Designing a minibinder for a Streptomyces peptidase inhibitor

The target is a peptidase inhibitor from Streptomyces, possibly one domain of the full protein. The site spans several strands and neighbouring loops, mixing glycines and hydrophobic side chains with polar and charged ones.

Target sequence: MRFRIATASVLTACAMAGGGLAVSAQAASADTHTVSSAARPSCPYPYVCFYNGDTMTGKFKDTGYWQTLGASRDAKGAVNTRHDDVAYVRFSNHPTICMKPGEGWAFNGAYPTQVYISSSSTC

The starting binder, a helical protein of 68 residues: SMEELLKFAEEKFEEVTKKVPNSQNRIILWNALFFLQEAFEEGDEKEFDFWFKKLMEQMDKVLKELEQ

The two are predicted to dock like this:
Amino acid sequence: MRFRIATASVLTACAMAGGGLAVSAQAASADTHTVSSAARPSCPYPYVCFYNGDTMTGKFKDTGYWQTLGASRDAKGAVNTRHDDVAYVRFSNHPTICMKPGEGWAFNGAYPTQVYISSSSTC
Amino acid sequence: SMEELLKFAEEKFEEVTKKVPNSQNRIILWNALFFLQEAFEEGDEKEFDFWFKKLMEQMDKVLKELEQ
Repeated sequence: MRFRIATASVLTACAMAGGGLAVSAQAASADTHTVSSAARPSCPYPYVCFYNGDTMTGKFKDTGYWQTLGASRDAKGAVNTRHDDVAYVRFSNHPTICMKPGEGWAFNGAYPTQVYISSSSTC
Repeated sequence: SMEELLKFAEEKFEEVTKKVPNSQNRIILWNALFFLQEAFEEGDEKEFDFWFKKLMEQMDKVLKELEQ
């Protein structure tokens, strides 16, 4: 048995708290988790995903321009799932970082504001 | 073999995550393991090598931080 399936189903409680639709999301397998990305912390390829603890606060895949964070301004870390692209993260209180392909970063008190996904694999 | 490397990575992941108090670091490690397992299931050797390297690197970083 794969641990990821069992882990993914543990967090469906959020969907049930969403108000009695008997929504298939409550009866849903982990794969129908579109209503609660928080129940599956895995970052889908080819995204850069931002997290606050176990909660994904946003995900970004567009390249070539600075994208302003909304909910992800609360993020405490990020992962870059791309293989050939670096991602730059701007902060309000720290210098910009460069996340290499496949890297994850814990922000340690820095507040992210924007992300730029480059077509270059090097910083 | 890929199966032997996967088992090694899974065992080391369990060992390392028991020591890691920061949930952000656990999510980072889990993400790398997730893709490693996906690559194994698909038989994608290039993808497997990529995520195996990343998982090992991230676990080493986290362990070094704990030593301080």

All structures and changes in binding described here are computed, not measured. Each design is made from and compared with the template, the best design so far.

1. What does N31I do in helix 2, where the binder's Asn31 hydrogen-bonds to the backbone of target Cys43? Result: The mutation is predicted to be neutral, and the template stays. The binder shifts, and Ile31 rests against target Pro41, Tyr51 and Val79. The new hydrophobic contact may roughly repay the lost hydrogen bond.

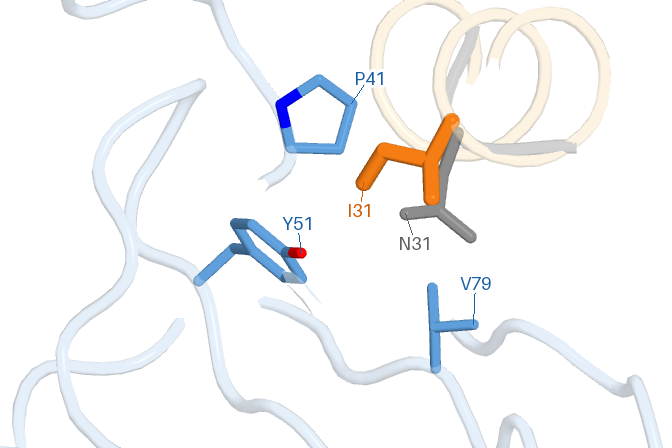
N31I with the old binder overlaid on the new pose, showing the old side chain in gray, the new in orange, and target Pro41, Tyr51 and Val79 in blue. The close-ups each come from a single predicted structure, whose polar contacts are dashed; some don't hold up in repeat predictions, and the text doesn't count them.

2. What happens with W30F, F50R and Q58M together? In helix 2, the binder's Trp30 lies against target Pro41 and Ser42. In helix 3, Phe50 covers target His83, Pro101 and Gly102, while Gln58 grazes target Glu103 and Gly104. Result: This design is much less likely to bind, by the model. It has no reliable placement on the target. Trading an interface ring for charged arginine is a plausible cause, but the mutations cannot be separated.

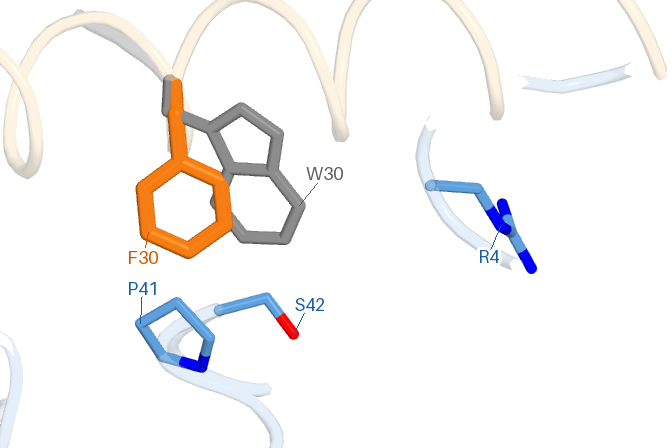
W30F overlaid on the template's pose, near target Arg4, Pro41 and Ser42.

3. How do I28V, F35K and E38N affect helix 2? The binder's Ile28 touches target Val79, Gly104 and Trp105, its Phe35 meets target Cys43, Tyr45 and Thr81, and its Glu38 has no lasting partner. Result: The predicted effect is negative. The binding geometry becomes uncertain, perhaps because the shorter valine and charged lysine give up hydrophobic contact.

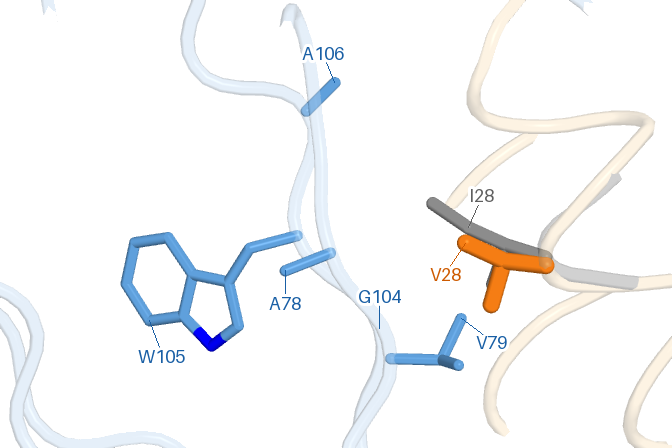
I28V overlaid on the template's pose, near target Val79, Gly104 and Trp105.

4. What about E38T alone, which removes the charge of the binder's unpartnered Glu38? Result: It is predicted to be neutral and is not kept. Thr38 finds no partner either, and binder Ile27 loses touch with target Asp54 at no evident cost.

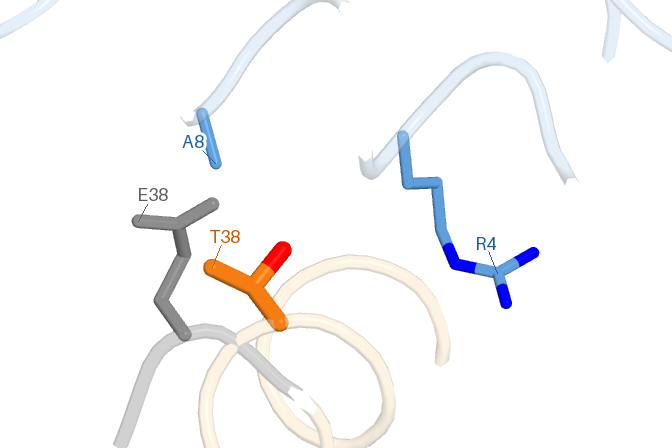
E38T with target Arg4 and Ala8.

5. What follows from combining Q24E, N31I and F50K? The binder's Gln24, in helix 2, leans on target Lys76, its Asn31 bonds to target Cys43, and its Phe50 covers the patch around target Pro101. Result: The combination is predicted to be strongly deleterious. No dependable complex emerges. Since N31I alone is neutral, suspicion falls on the new charges at positions 24 and 50.

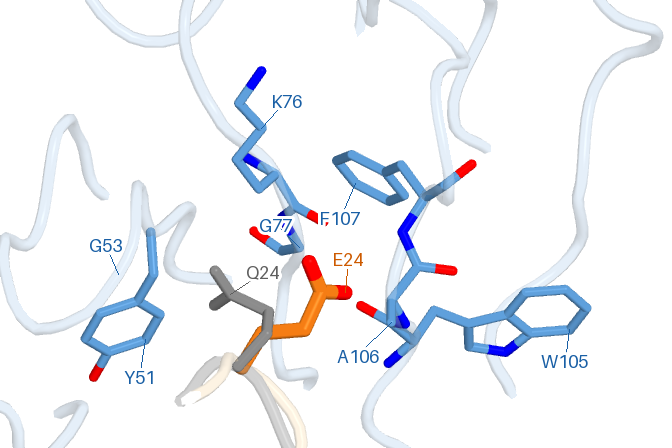
Q24E overlaid on the template's pose, near target Gly53, Lys76 and Ala106.

6. How does I28Y fare, placing an aromatic ring where the binder's Ile28 meets target Val79, Gly104 and Trp105? Result: The predicted effect is large and negative. The model cannot place the binder with confidence. Tyrosine is probably too bulky for this spot against the strands.

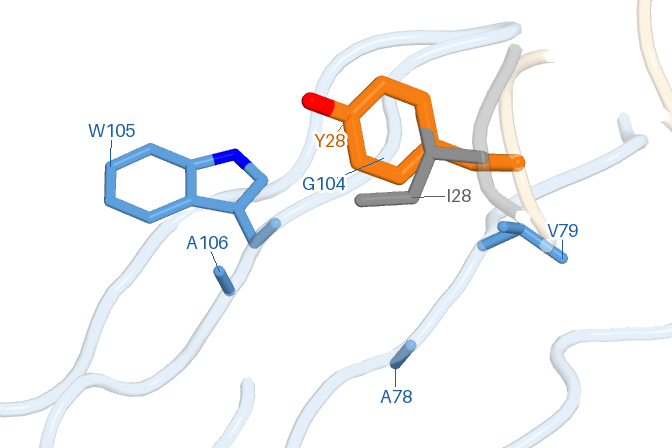
I28Y overlaid on the template's pose, near target Val79, Gly104 and Trp105.

7. What does W51Q do in helix 3, where the binder's Trp51 lies over target Thr81 and Gly102? Result: By the model, the design is far less likely to bind. Its position on the target is unresolved. Glycine leaves backbone exposed for a broad ring to cover, and the smaller, polar glutamine is presumably a poor substitute.

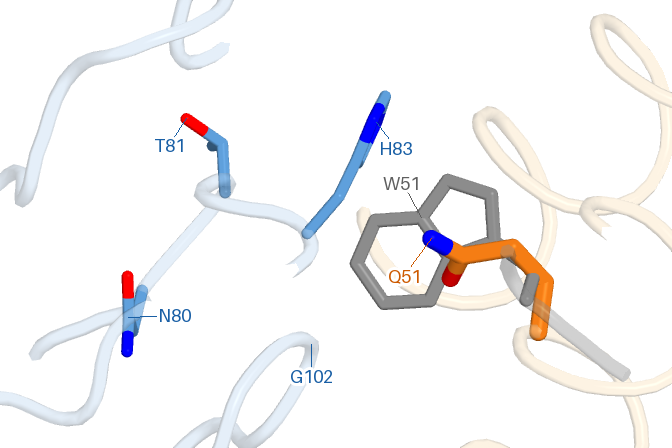
W51Q with target Asn80, Thr81, His83 and Gly102.

8. What is the effect of Q24F, F35Y and F50M? The binder's Gln24 contacts target Lys76, its Phe35 contacts target Cys43, Tyr45 and Thr81, and its Phe50 contacts target His83, Pro101 and Gly102. Result: Together they are predicted to be strongly deleterious. No clear binding mode remains. Added bulk at 24 or 35, or the missing ring at 50, could be responsible.

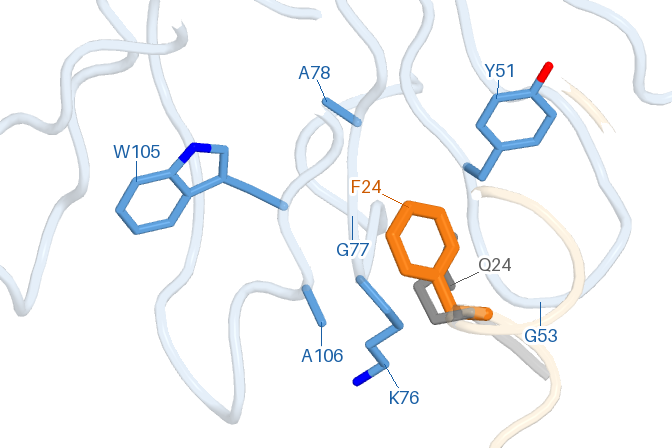
Q24F overlaid on the template's pose, near target Tyr51, Lys76 and Trp105.

9. What comes of E47K, a charge reversal in helix 3, where the binder's Glu47 touches and hydrogen-bonds to target His83? Result: The predicted effect is large and positive, and this design becomes the template. Lys47 only brushes His83, while binder Trp51 now lies against that histidine and hydrogen-bonds to it. The benefit may come from freeing His83 for the tryptophan, since the lysine itself makes so little contact.

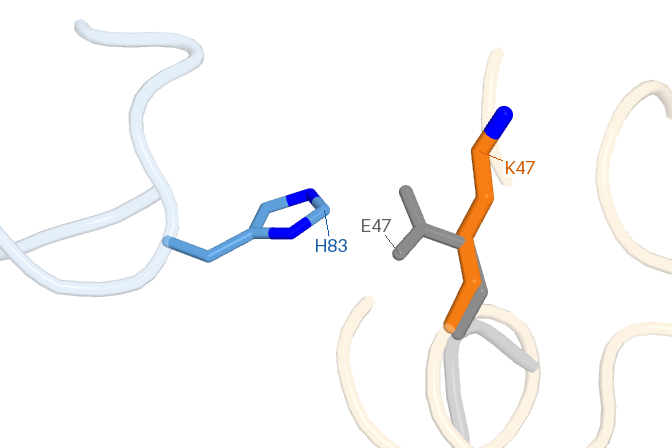
E47K with target His83.

10. How do N31I, F35Q and E38D act together in helix 2? In this template, the binder's Asn31 touches target Val79, its Phe35 touches target Tyr45 and Thr81, and its Glu38 is still unpaired. Result: The design is much more likely to bind, by the model, and becomes the template, retaining E47K. In a shifted pose, Ile31 nestles against target Pro41, Tyr51 and Val79, Gln35 hydrogen-bonds to the backbone of target Cys43, and Asp38 forms salt bridges with target Arg2 and Arg40. Binder Asn22 gains a hydrogen bond to target Asn108, while binder Trp51 loses its bond to His83. Gln35 may supply the backbone bond that isoleucine cannot make while Asp38 adds charge pairing, but no single mutation can be credited.

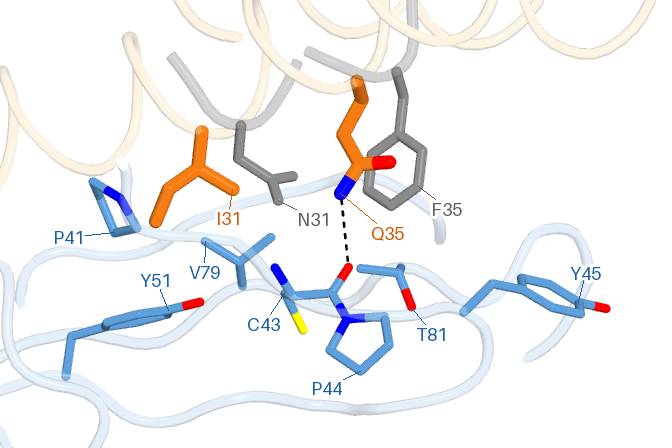
N31I and F35Q with target Pro41, Cys43, Tyr45, Tyr51, Val79 and Thr81.

11. What does F34D do in helix 2, where the binder's Phe34 rests on target Arg40 and Pro41? Result: It is predicted to be deleterious. Asp34 forms a salt bridge with target Arg2, but binder Asp38 loses its bridge to target Arg40, and binder Lys61 loses contact with target Trp105. The new charge pair apparently does not make up for the ring and the disturbed contacts.

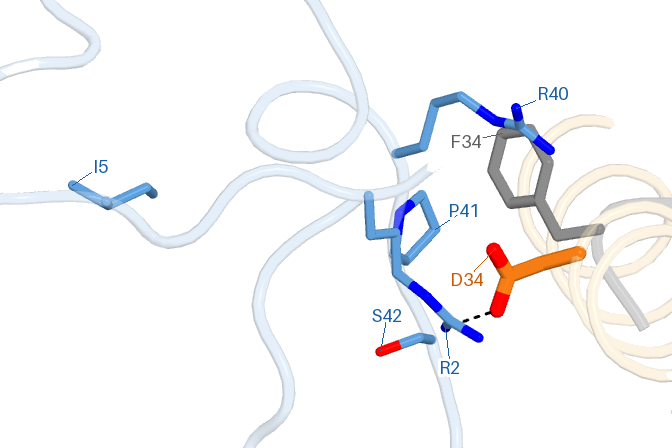
F34D with target Arg2, Arg40 and Pro41.

12. What happens with E10H, L33A and F50V? The binder's Glu10 in helix 1 and Leu33 in helix 2 make no persistent target contact, while its Phe50 still covers target His83, Pro101 and Gly102. Result: The predicted effect is strongly negative. The model settles on no convincing complex. Valine may be too small for the patch, though the other mutations could unsettle the binder's fold.

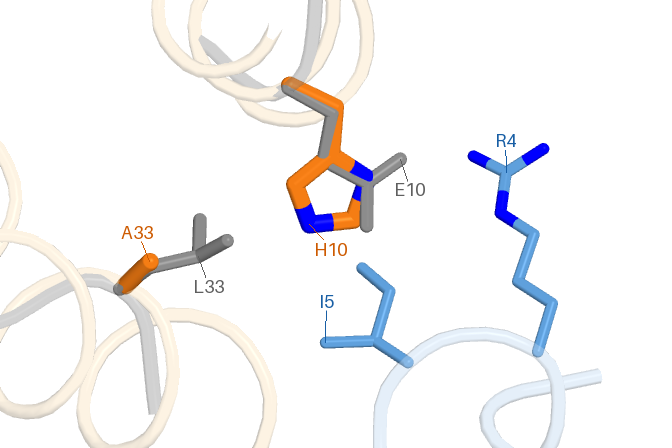
E10H and L33A overlaid on the template's pose, with target Arg4 and Ile5.

13. How does Q35P fare, replacing the binder glutamine that bonds to the backbone of target Cys43? Result: This design is far less likely to bind, by the model. It cannot be positioned reliably. Proline cannot donate that hydrogen bond and probably distorts helix 2 as well.

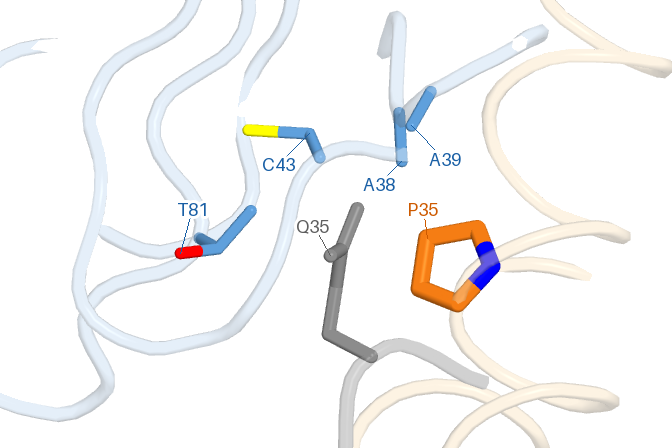
Q35P with target Ala38, Ala39, Cys43 and Thr81.

14. What do L33Y, Q37F and Q58R bring? The binder's Leu33 has no regular target partner, its Gln37 in helix 2 skims target Arg40, and its Gln58 now touches target Gly104 and hydrogen-bonds to that backbone. Result: The set is predicted to be highly deleterious. No trustworthy pose is found. Losing the Gln58 bond or crowding by the larger side chains could explain this.

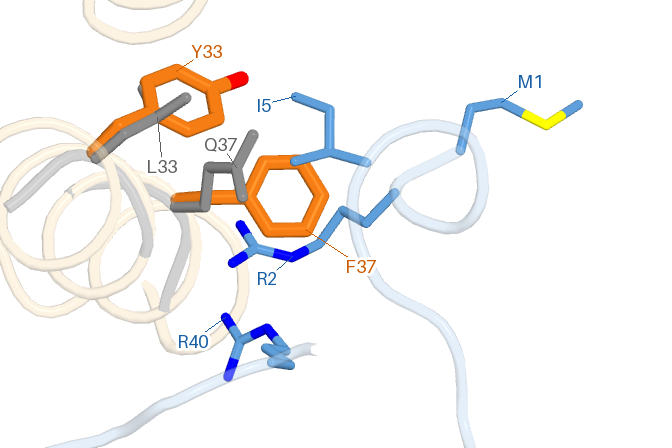
Q37F and L33Y overlaid on the template's pose, with target Arg2, Ile5 and Arg40.

15. What is the effect of N22K, N25L and L33H? The binder's loop residue Asn22 hydrogen-bonds to target Asn108. In helix 2, Asn25 grazes target Ala106 and Leu33 has no steady partner. Result: The predicted effect is large and negative. Lys22 loses the bond, Leu25 still only grazes Ala106, and His33 finds no partner. The binder shifts, losing the packing of Lys54 on target Pro101 and of Gln58 on target Gly104, along with Lys61's bond to the Gly104 backbone. The loosened helix 3 may add to the cost, but which mutation moves it is unclear.

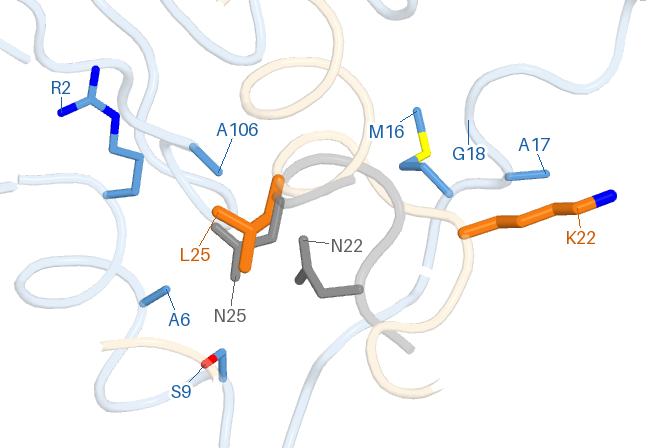
N22K and N25L with the old binder overlaid on the new pose, showing target Arg2, Met16 and Ala106.

16. What follows from I28L, Q58V and K61R? The binder's Ile28 fits against target Val79, Gly104, Trp105 and Ala106. In helix 3, Gln58 and Lys61 both bond to the backbone of target Gly104, and Lys61 also forms a salt bridge with target Glu103 and touches target Trp105. Result: By the model, this design is much less likely to bind. Its placement is uncertain. Valine cannot make glutamine's side-chain hydrogen bond, and even the conservative mutations at 28 and 61 may fit poorly against this strand.

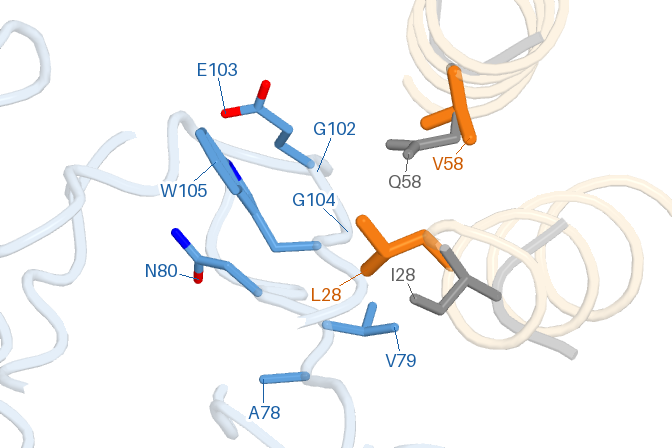
I28L and Q58V overlaid on the template's pose, near target Val79, Glu103, Gly104 and Trp105.

The best overall is design 10, which carries N31I, F35Q, E38D and E47K. It has a confidently modelled interface and is predicted to be far more likely to bind than the start.

Final sequence: SMEELLKFAEEKFEEVTKKVPNSQNRIILWIALFQLQDAFEEGDEKKFDFWFKKLMEQMDKVLKELEQ

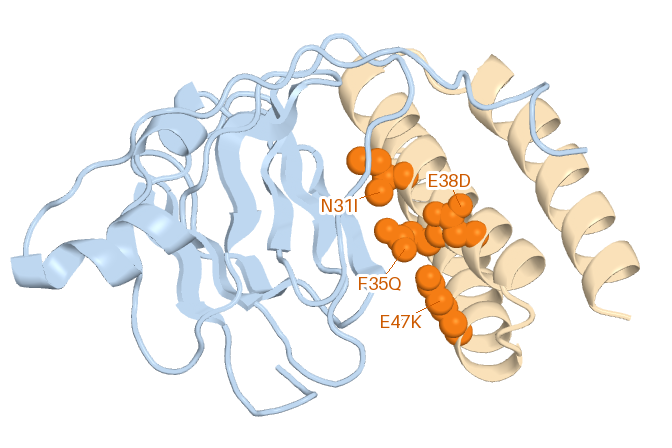
The final complex, with the target pale blue, the binder pale orange and the side chains that differ from the start as orange spheres.

The predictions favor a binder that meets this target with hydrophobic side chains on helices 2 and 3, bordered by polar contacts. On helix 2, that means isoleucines at 28 and 31 around target Val79 and a ring at 34 against target Arg40 and Pro41. Glutamine at 35 for the target's Cys43 backbone and aspartate at 38 for its Arg2 and Arg40 are favored as a set with Ile31. Binder Asn22 and Gln24 add hydrogen bonds to target Asn108 and Gly53.

On helix 3, the predictions favor tryptophan at 51 over target Thr81 and Gly102, and lysine rather than glutamate at 47. They also support keeping the binder's aromatic Phe50 and its long polar Lys54, Gln58 and Lys61, which reach the target backbone at Pro101 and Gly104, although none of these is tested alone. They argue against tyrosine's bulk at 28, proline at 35, and trading the rings at 34 or 51 for smaller polar side chains, even when a salt bridge is gained.